# Fitting a minibinder to Katanin p60 ATPase-containing subunit A-like 2

The surface covered by this binder is rich in aromatic side chains, set in helices and loops of Katanin p60 ATPase-containing subunit A-like 2 from Pyrobombus, and includes the start of the chain shown. The binder is a helical protein of 76 residues. All structures and binding outcomes here are computed, not measured.

Target sequence: MTVTSIFPNESDGCSSEELFNVPMEQSMQSKILKCIEKFYSDNPELRKIAEDISCEIIVNKLNVHWDDVIGLEECKTAVKEAVVYPLKYPIFFDGPFSPWKGILLYGPPGTGKTKLAKVVATECHCTFFNITASSLVSKWRGDSEKYIRVLFELAYSHSPTIIFIDEIDWIATNKGDCILSEPAKRFGSELLSRLDGLVSNENSNVVLLATTNSLWGMDAALLRRLEKQIYVS

Starting binder: DSHSERSVEEGMERIKRRFGDNDELYEVVRFLIRRAIEELRAAARRSGSEADRREAEFLERLLRKLERYIRERRRQ

Modelled complex:
């Protein structure tokens, strides 16, 4: 491997502006509504799911900046390298170093993991899907595998996208005696399948970002797909 | 002699010429060099390749120069 093989082919006209993706306009809501009409108009059930996701899970405006997070300089660097730079400068990552598609932030509660994820979404100017346990319980009940299917379809359609799962513990227990609802079990199965699809799709700009307070309690299959693990203290 | 100090200096000058004043791109390159070093060292452990070992050593020297340059730019 040489210095030349690490970089894209040299271009004398390669400026910082040419290396950036053009920021998306503030018409993201109208683009999402067009996607829903295009793909789900003939299926009321899937359309309802897509509308629920766009209204309550997709976060339209994030304005959380690096300066809003006090300290955590090593974490900030690691998260930039794992998520921000690949989404912001994809030309540098289409060579031998594919970006990670599953990233896990772990560490004690109250350390700023959720806030850090919001900063990443702000800096990337990407679509941000904020998934919580309450999303599953209150809105996805009985249909959770359909929800994660539609979620990923919308994520691919609106890339670059970060799918954020806060406190993934509620779907990813390593212990078989945890009482999970059937929607949570189906959600977990579908998530693993979709993560495999993300890893095999080198051209996608969709990244799963998750948090946990308890690394050792995580399902081993899921940990294998959350390839990059970053300690947040 | 492709791994001489002159080759490392040439690599560093190429990086500076390409990325100019964009501090974030220097951090991107630093990250990619670290990953390349990790992969070359892993490959050398699997195969015993001297070429991979030498290339990793070259990139480690380049990385040290790059990290020094990034620190200098942060001071402005």

Each variant is built from the current lead, initially the starting binder, and compared with it. Substitutions are always in the binder.

## 1. Glu27Leu/Val29Ala

Is Glu27Leu/Val29Ala deleterious to predicted binding? No, it is advantageous, and the variant becomes the current lead.

In the binder's second helix, Leu27 gives up the glutamate's hydrogen bond to target Tyr85 but still lies against the ring. Ala29 keeps its contact with target Phe7, which binder Leu32 now also reaches, while binder Val28 loses target Phe92. Nonpolar packing may suit these rings better, though neither substitution is tested alone.

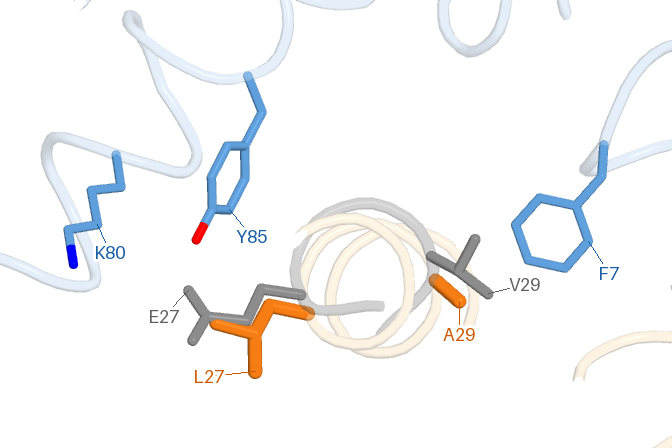
Glu27Leu/Val29Ala near target Phe7, Lys80 and Tyr85, with old side chains gray, new ones orange and target residues blue. Throughout, dashed lines are the polar contacts of just the one model drawn; the discussion ignores those that don't recur across predictions.

## 2. Glu24Leu/Leu25Ala/Phe31Met

Does this variant gain or lose predicted affinity? It loses a great deal.

In the lead, Glu24 forms a salt bridge with target Lys88 and a hydrogen bond with Tyr89. Leu25 meets target Tyr89 and Phe92, and Phe31 meets target Glu81, Phe93 and Trp100. The variant has no reliable bound structure, perhaps because it strips charge and bulk from the second helix at once.

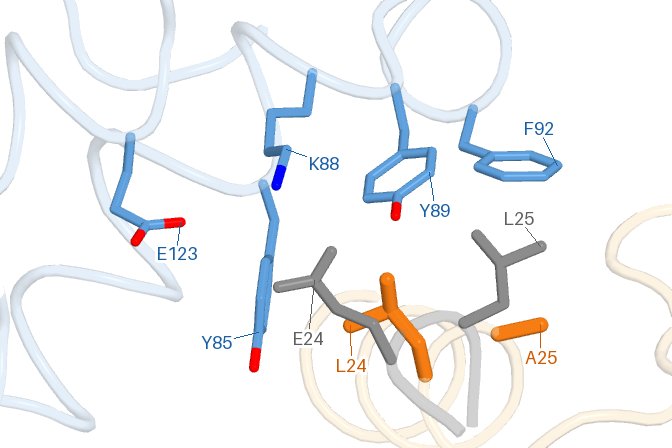
Glu24Leu/Leu25Ala beside target Tyr85, Lys88, Tyr89, Phe92 and Glu123.

## 3. Glu38Gly/Leu59Tyr

How does Glu38Gly/Leu59Tyr change modelled binding? It leaves binding about as is, and the lead stays.

Position 38 makes no lasting contact either way. In the third helix, Tyr59 retains the leucine's contact with target Ile6 and adds hydrogen bonds to the backbone of Met1, Thr2 and Val3. The extra bonds bring no net gain.

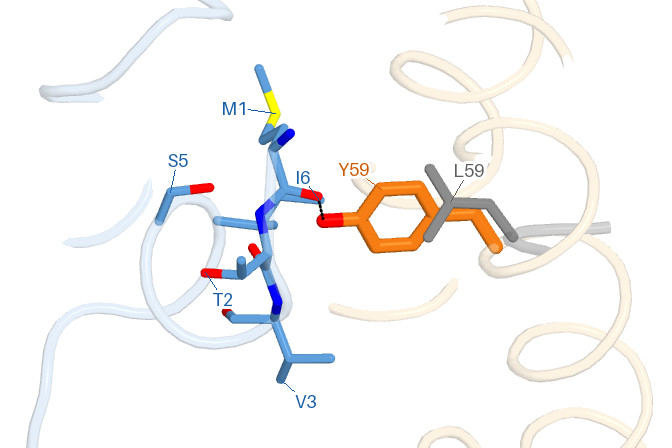
Leu59Tyr beside target Met1, Thr2, Val3, Ser5 and Ile6.

## 4. Leu59Tyr/Tyr69Phe

Is this pair expected to harm binding? No, it is neutral.

Tyr59 again hydrogen-bonds to the backbone of target Met1 and Thr2, while position 69 stays clear of the interface. Bonds to a chain end may be worth little if that end is flexible.

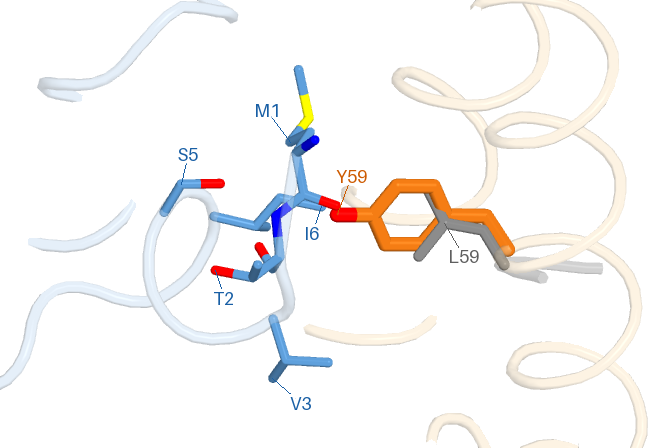
Leu59Tyr with target Met1, Thr2, Val3, Ser5 and Ile6.

## 5. Ser7Glu/Ile15Leu

Does predicted affinity rise or fall with Ser7Glu/Ile15Leu? Neither; it is essentially unchanged.

In the first helix, Glu7 loses the serine's marginal contact with target Met1. Leu15 rests against target Phe7 as isoleucine does, suggesting that the ring accepts either shape.

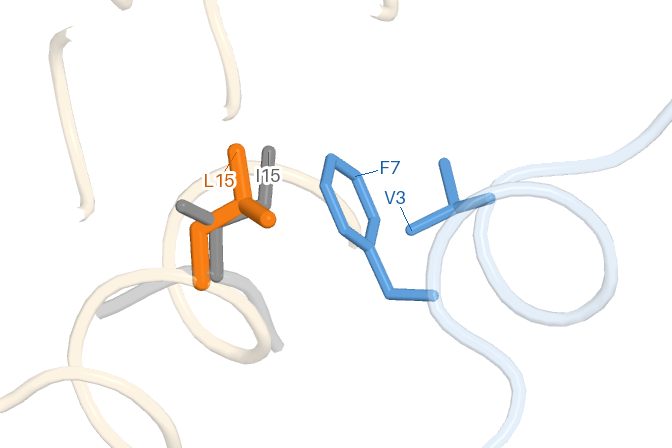
Ile15Leu near target Val3 and Phe7.

## 6. Ile15Leu/Glu39Ile/Leu59Tyr

What does this combination do to computed binding? It boosts binding and becomes the current lead.

Leu15 keeps target Phe7, and Tyr59 contacts target Met1 and Ile6 while bonding to the Thr2 backbone. Position 39, in the second helix, shifts from target Phe97 to Pro96, and binder Arg35 loses its hydrogen bond to the backbone of target Ser98. Isoleucine plausibly suits this nonpolar loop better than glutamate. The other substitutions appeared in neutral variants, which hints at Ile39 without separating it from a joint effect.

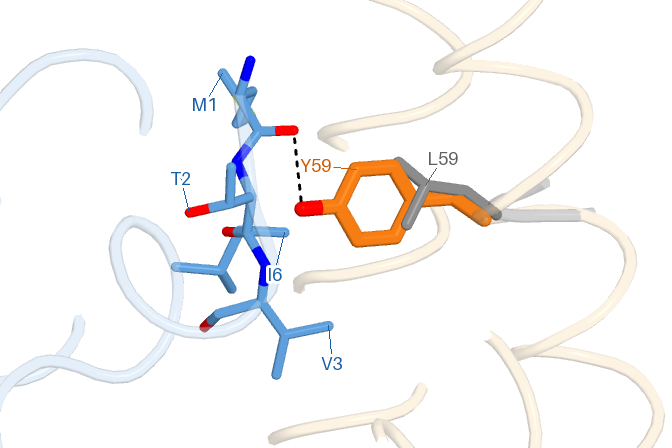
Leu59Tyr next to target Met1, Thr2, Val3 and Ile6.

## 7. Ala29Pro/Arg34Val

Is Ala29Pro/Arg34Val deleterious in the prediction? Yes, severely.

In the lead, Ala29 touches target Phe7 and Arg34 only grazes target Glu81. The variant cannot be placed on the target with confidence. Proline lacks the backbone hydrogen a helix needs and valine is a poor helix former, so the second helix may be distorted.

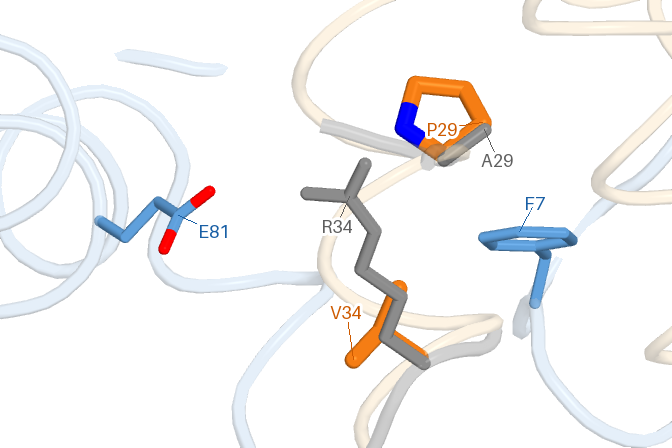
Ala29Pro/Arg34Val near target Phe7 and Glu81.

## 8. Gly11Ala/Arg14Glu

Does this variant gain or lose modelled affinity? Neither, to any clear degree.

Both first-helix positions only brush target Val3 or Thr4, before and after, and binder Arg18 loses contact with target Glu10. This edge of the interface seems to tolerate even a charge reversal.

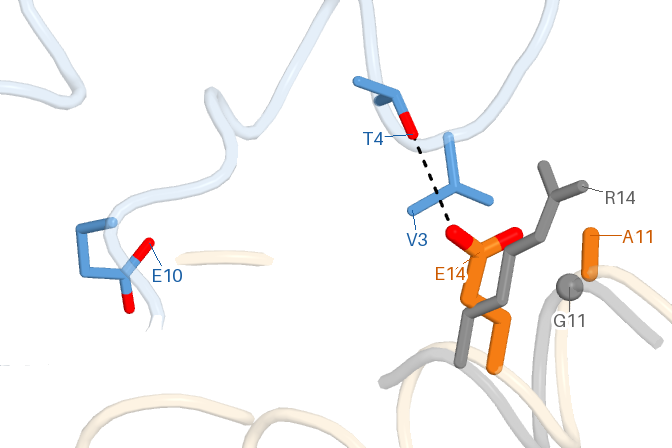
Gly11Ala/Arg14Glu near target Val3, Thr4 and Glu10.

## 9. Gly11Asp/Phe31Leu/Leu62Arg

How does this trio change predicted binding? It erodes binding sharply.

Leu31 keeps target Glu81 and Phe93 but no longer reaches Trp100. Asp11 brings a charge against target Phe7, from which binder Arg18, Phe19 and Leu32 lose contacts, and Arg62 loses a faint contact with target Val3. New binder contacts with target Tyr89 and Phe92 do not compensate. Either the smaller residue at 31 or the disturbance around target Phe7 could be responsible.

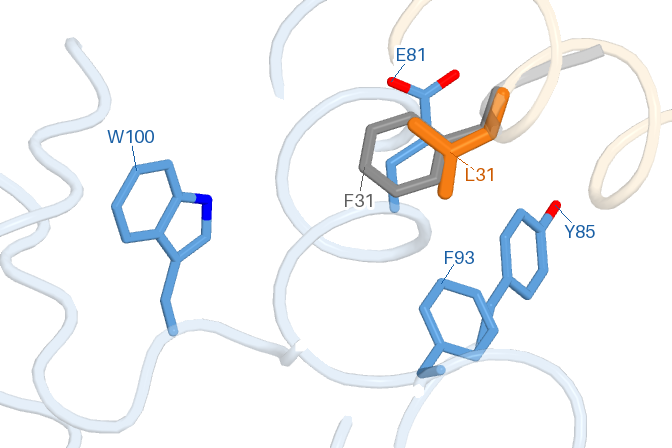
Phe31Leu among target Glu81, Tyr85, Phe93 and Trp100.

## 10. Arg18Leu/Leu25Ile/Val28Ile

Is this variant expected to bind less well? Yes, far less well.

Arg18, in the first helix, hydrogen-bonds to the backbone of target Phe7, Pro8 and Asn9. Leucine cannot, and merely skims target Glu10. Both isoleucines add contact with target Phe92, so the lost bonds are the likelier cause, although crowding remains possible.

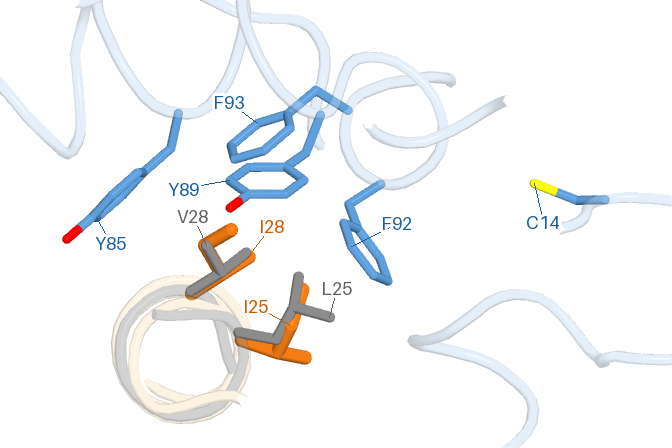
Leu25Ile/Val28Ile near target Cys14, Tyr85, Tyr89, Phe92 and Phe93.

## 11. Glu24Gln/Phe31Tyr

Does Glu24Gln/Phe31Tyr gain or lose predicted affinity? It loses affinity.

Gln24 hydrogen-bonds to target Lys88, Tyr89 and Glu123, escaping the glutamate's like-charge approach to Glu123 but forfeiting the Lys88 salt bridge. Tyr31 loses target Trp100. Either loss might outweigh the gains, which include a salt bridge from binder Arg34 to target Glu81.

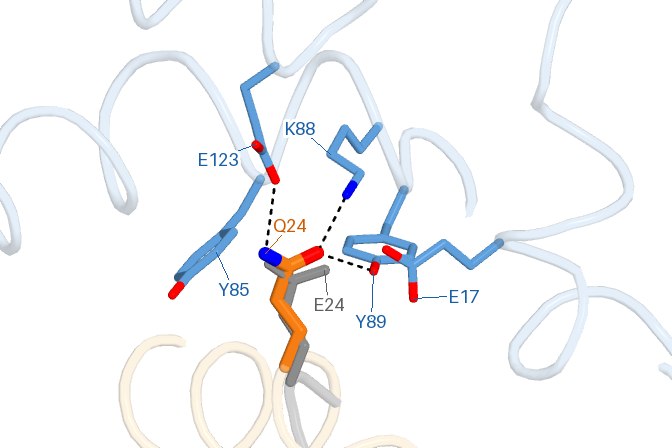
Glu24Gln near target Glu17, Tyr85, Lys88, Tyr89 and Glu123.

## 12. Arg14Glu/Leu15Ile

What happens to computed binding with Arg14Glu/Leu15Ile? It stays much the same.

Both new residues contact target Val3, and Ile15 keeps Phe7. Binder Arg18 trades contact with target Glu10 for a hydrogen bond to Asn9. Leucine and isoleucine again look interchangeable at 15.

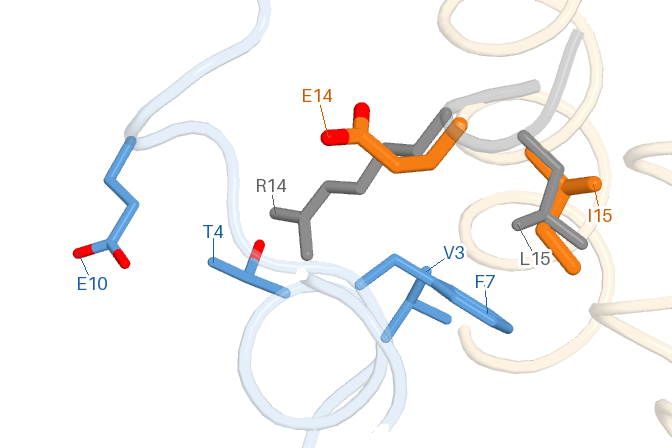
Arg14Glu/Leu15Ile near target Val3, Thr4, Phe7 and Glu10.

## 13. Leu15Ile/Tyr59Asn

Is Leu15Ile/Tyr59Asn detrimental to modelled binding? No, it is neutral.

Asn59 replaces the tyrosine's contacts with a hydrogen bond to the backbone of target Met1. Ile15 adds target Val3, and binder Ile39 picks up target Met1. A ring at 59 appears dispensable, at least with these adjustments.

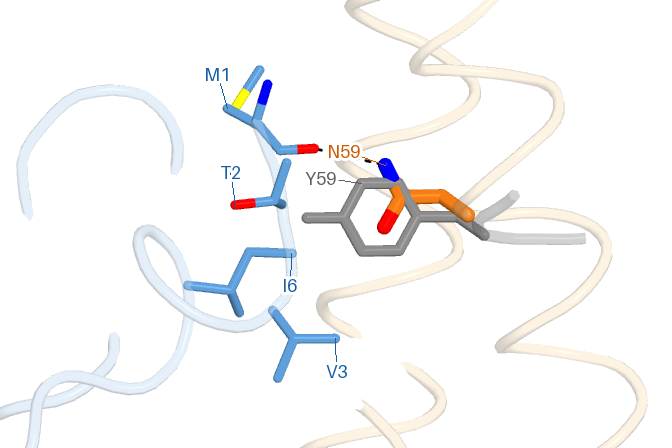
Tyr59Asn beside target Met1, Thr2, Val3 and Ile6.

## 14. Arg14Met/Val28Thr/Phe58Val

Does predicted affinity go up or down here? It goes down.

Val28 sits among target Tyr85, Tyr89 and Phe93. Threonine is similar in shape but brings a hydroxyl into this aromatic cluster and loses Tyr89, a plausible cost. Met14 gains target Val3 while Val58 loses a light contact with it, and neither can be ruled out.

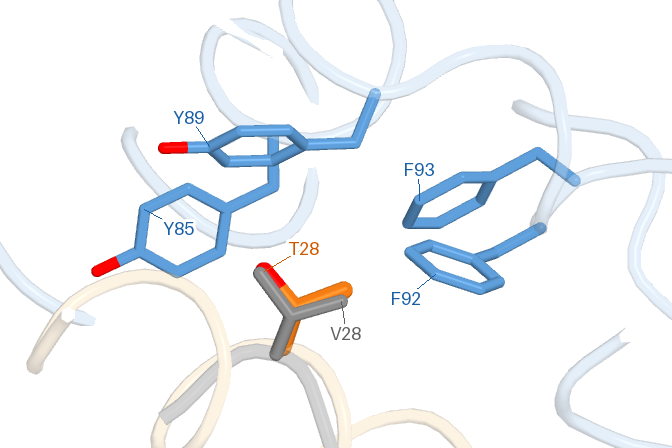
Val28Thr among target Tyr85, Tyr89, Phe92 and Phe93.

## 15. Arg14Gly/Phe31His/Ala36Glu

How does this set alter expected binding? It weakens it greatly.

His31 keeps the phenylalanine's partners, including target Trp100, and Glu36 adds target Ile6 to the alanine's Phe97, so the contacts alone do not explain the drop. Burying polar groups against nonpolar ones may be the problem. Gly14, which makes no lasting contact, could also loosen the first helix.

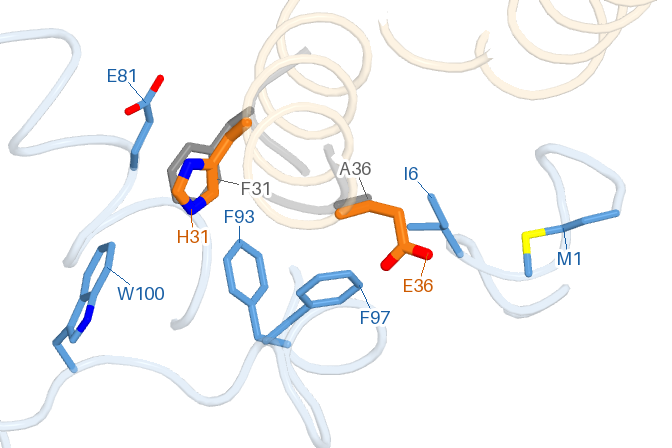
Phe31His/Ala36Glu near target Met1, Ile6, Glu81, Phe93, Phe97 and Trp100.

## 16. Glu24Arg/Arg30Leu

Is Glu24Arg/Arg30Leu deleterious to predicted binding? Yes, strongly.

Arg24 forms a salt bridge with target Glu123 but puts a positive charge near Lys88 and loses both Tyr85 and Tyr89. Leu30 gives up only a glancing contact with target Thr77. The glutamate's fit with the lysine and tyrosines probably matters more than pairing with Glu123.

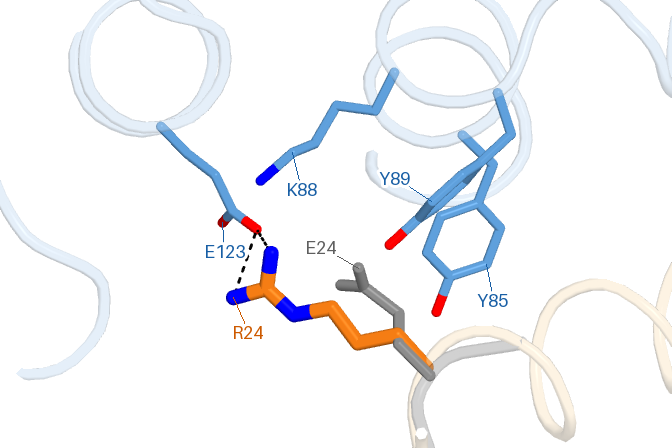
Glu24Arg beside target Tyr85, Lys88, Tyr89 and Glu123.

## 17. Asn22His/Ile33Leu/Phe58Tyr

Does this variant gain or lose computed affinity? It loses heavily.

Position 33, in the second helix, moves from target Phe7 to Ile6. Binder Phe19 also leaves target Phe7, and binder Arg18 loses its bonds to the Phe7 and Pro8 backbone. His22, in a loop, drops a faint contact with target Tyr89, and Tyr58 still just brushes target Val3. A looser hold around target Phe7 may explain the loss.

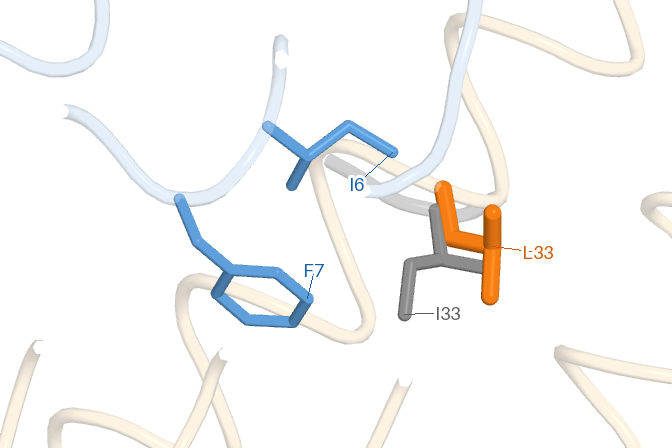
Ile33Leu beside target Ile6 and Phe7.

## What the target wants

The best design is variant 6, carrying Ile15Leu/Glu27Leu/Val29Ala/Glu39Ile/Leu59Tyr. It is predicted, with a confident interface, to bind far better than the start.

Final binder: DSHSERSVEEGMERLKRRFGDNDELYLVARFLIRRAIEILRAAARRSGSEADRREAEFYERLLRKLERYIRERRRQ

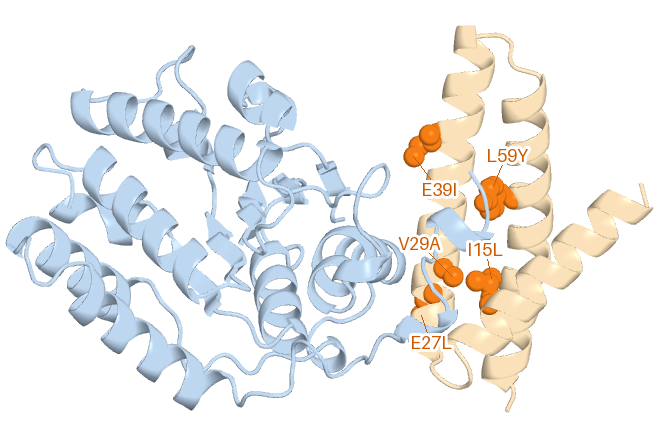
The final complex, with the target pale blue, the binder pale orange and side chains that differ from the start as orange spheres.

The predictions favor a largely nonpolar second helix: Leu25, Leu27 and Val28 against target Tyr85 and Tyr89, Phe31 reaching target Phe93 and Trp100, Leu32 among the target's phenylalanines, and Ala36 and Ile39 at target Phe97 and Pro96. Around target Phe7, they favor binder Phe19, Ala29, Ile33 and either leucine or isoleucine at 15.

They also favor keeping polar anchors: binder Arg18 on the target backbone from Phe7 to Asn9, and binder Glu24 paired with target Lys88 and Tyr89. Binder positions 14 and 59 look more permissive.

Since substitutions came in groups, the warnings are inferences. The predictions argue against removing either anchor, replacing Phe31, placing polar side chains at 28 or 36, disturbing the contacts around target Phe7, or putting proline within the second helix.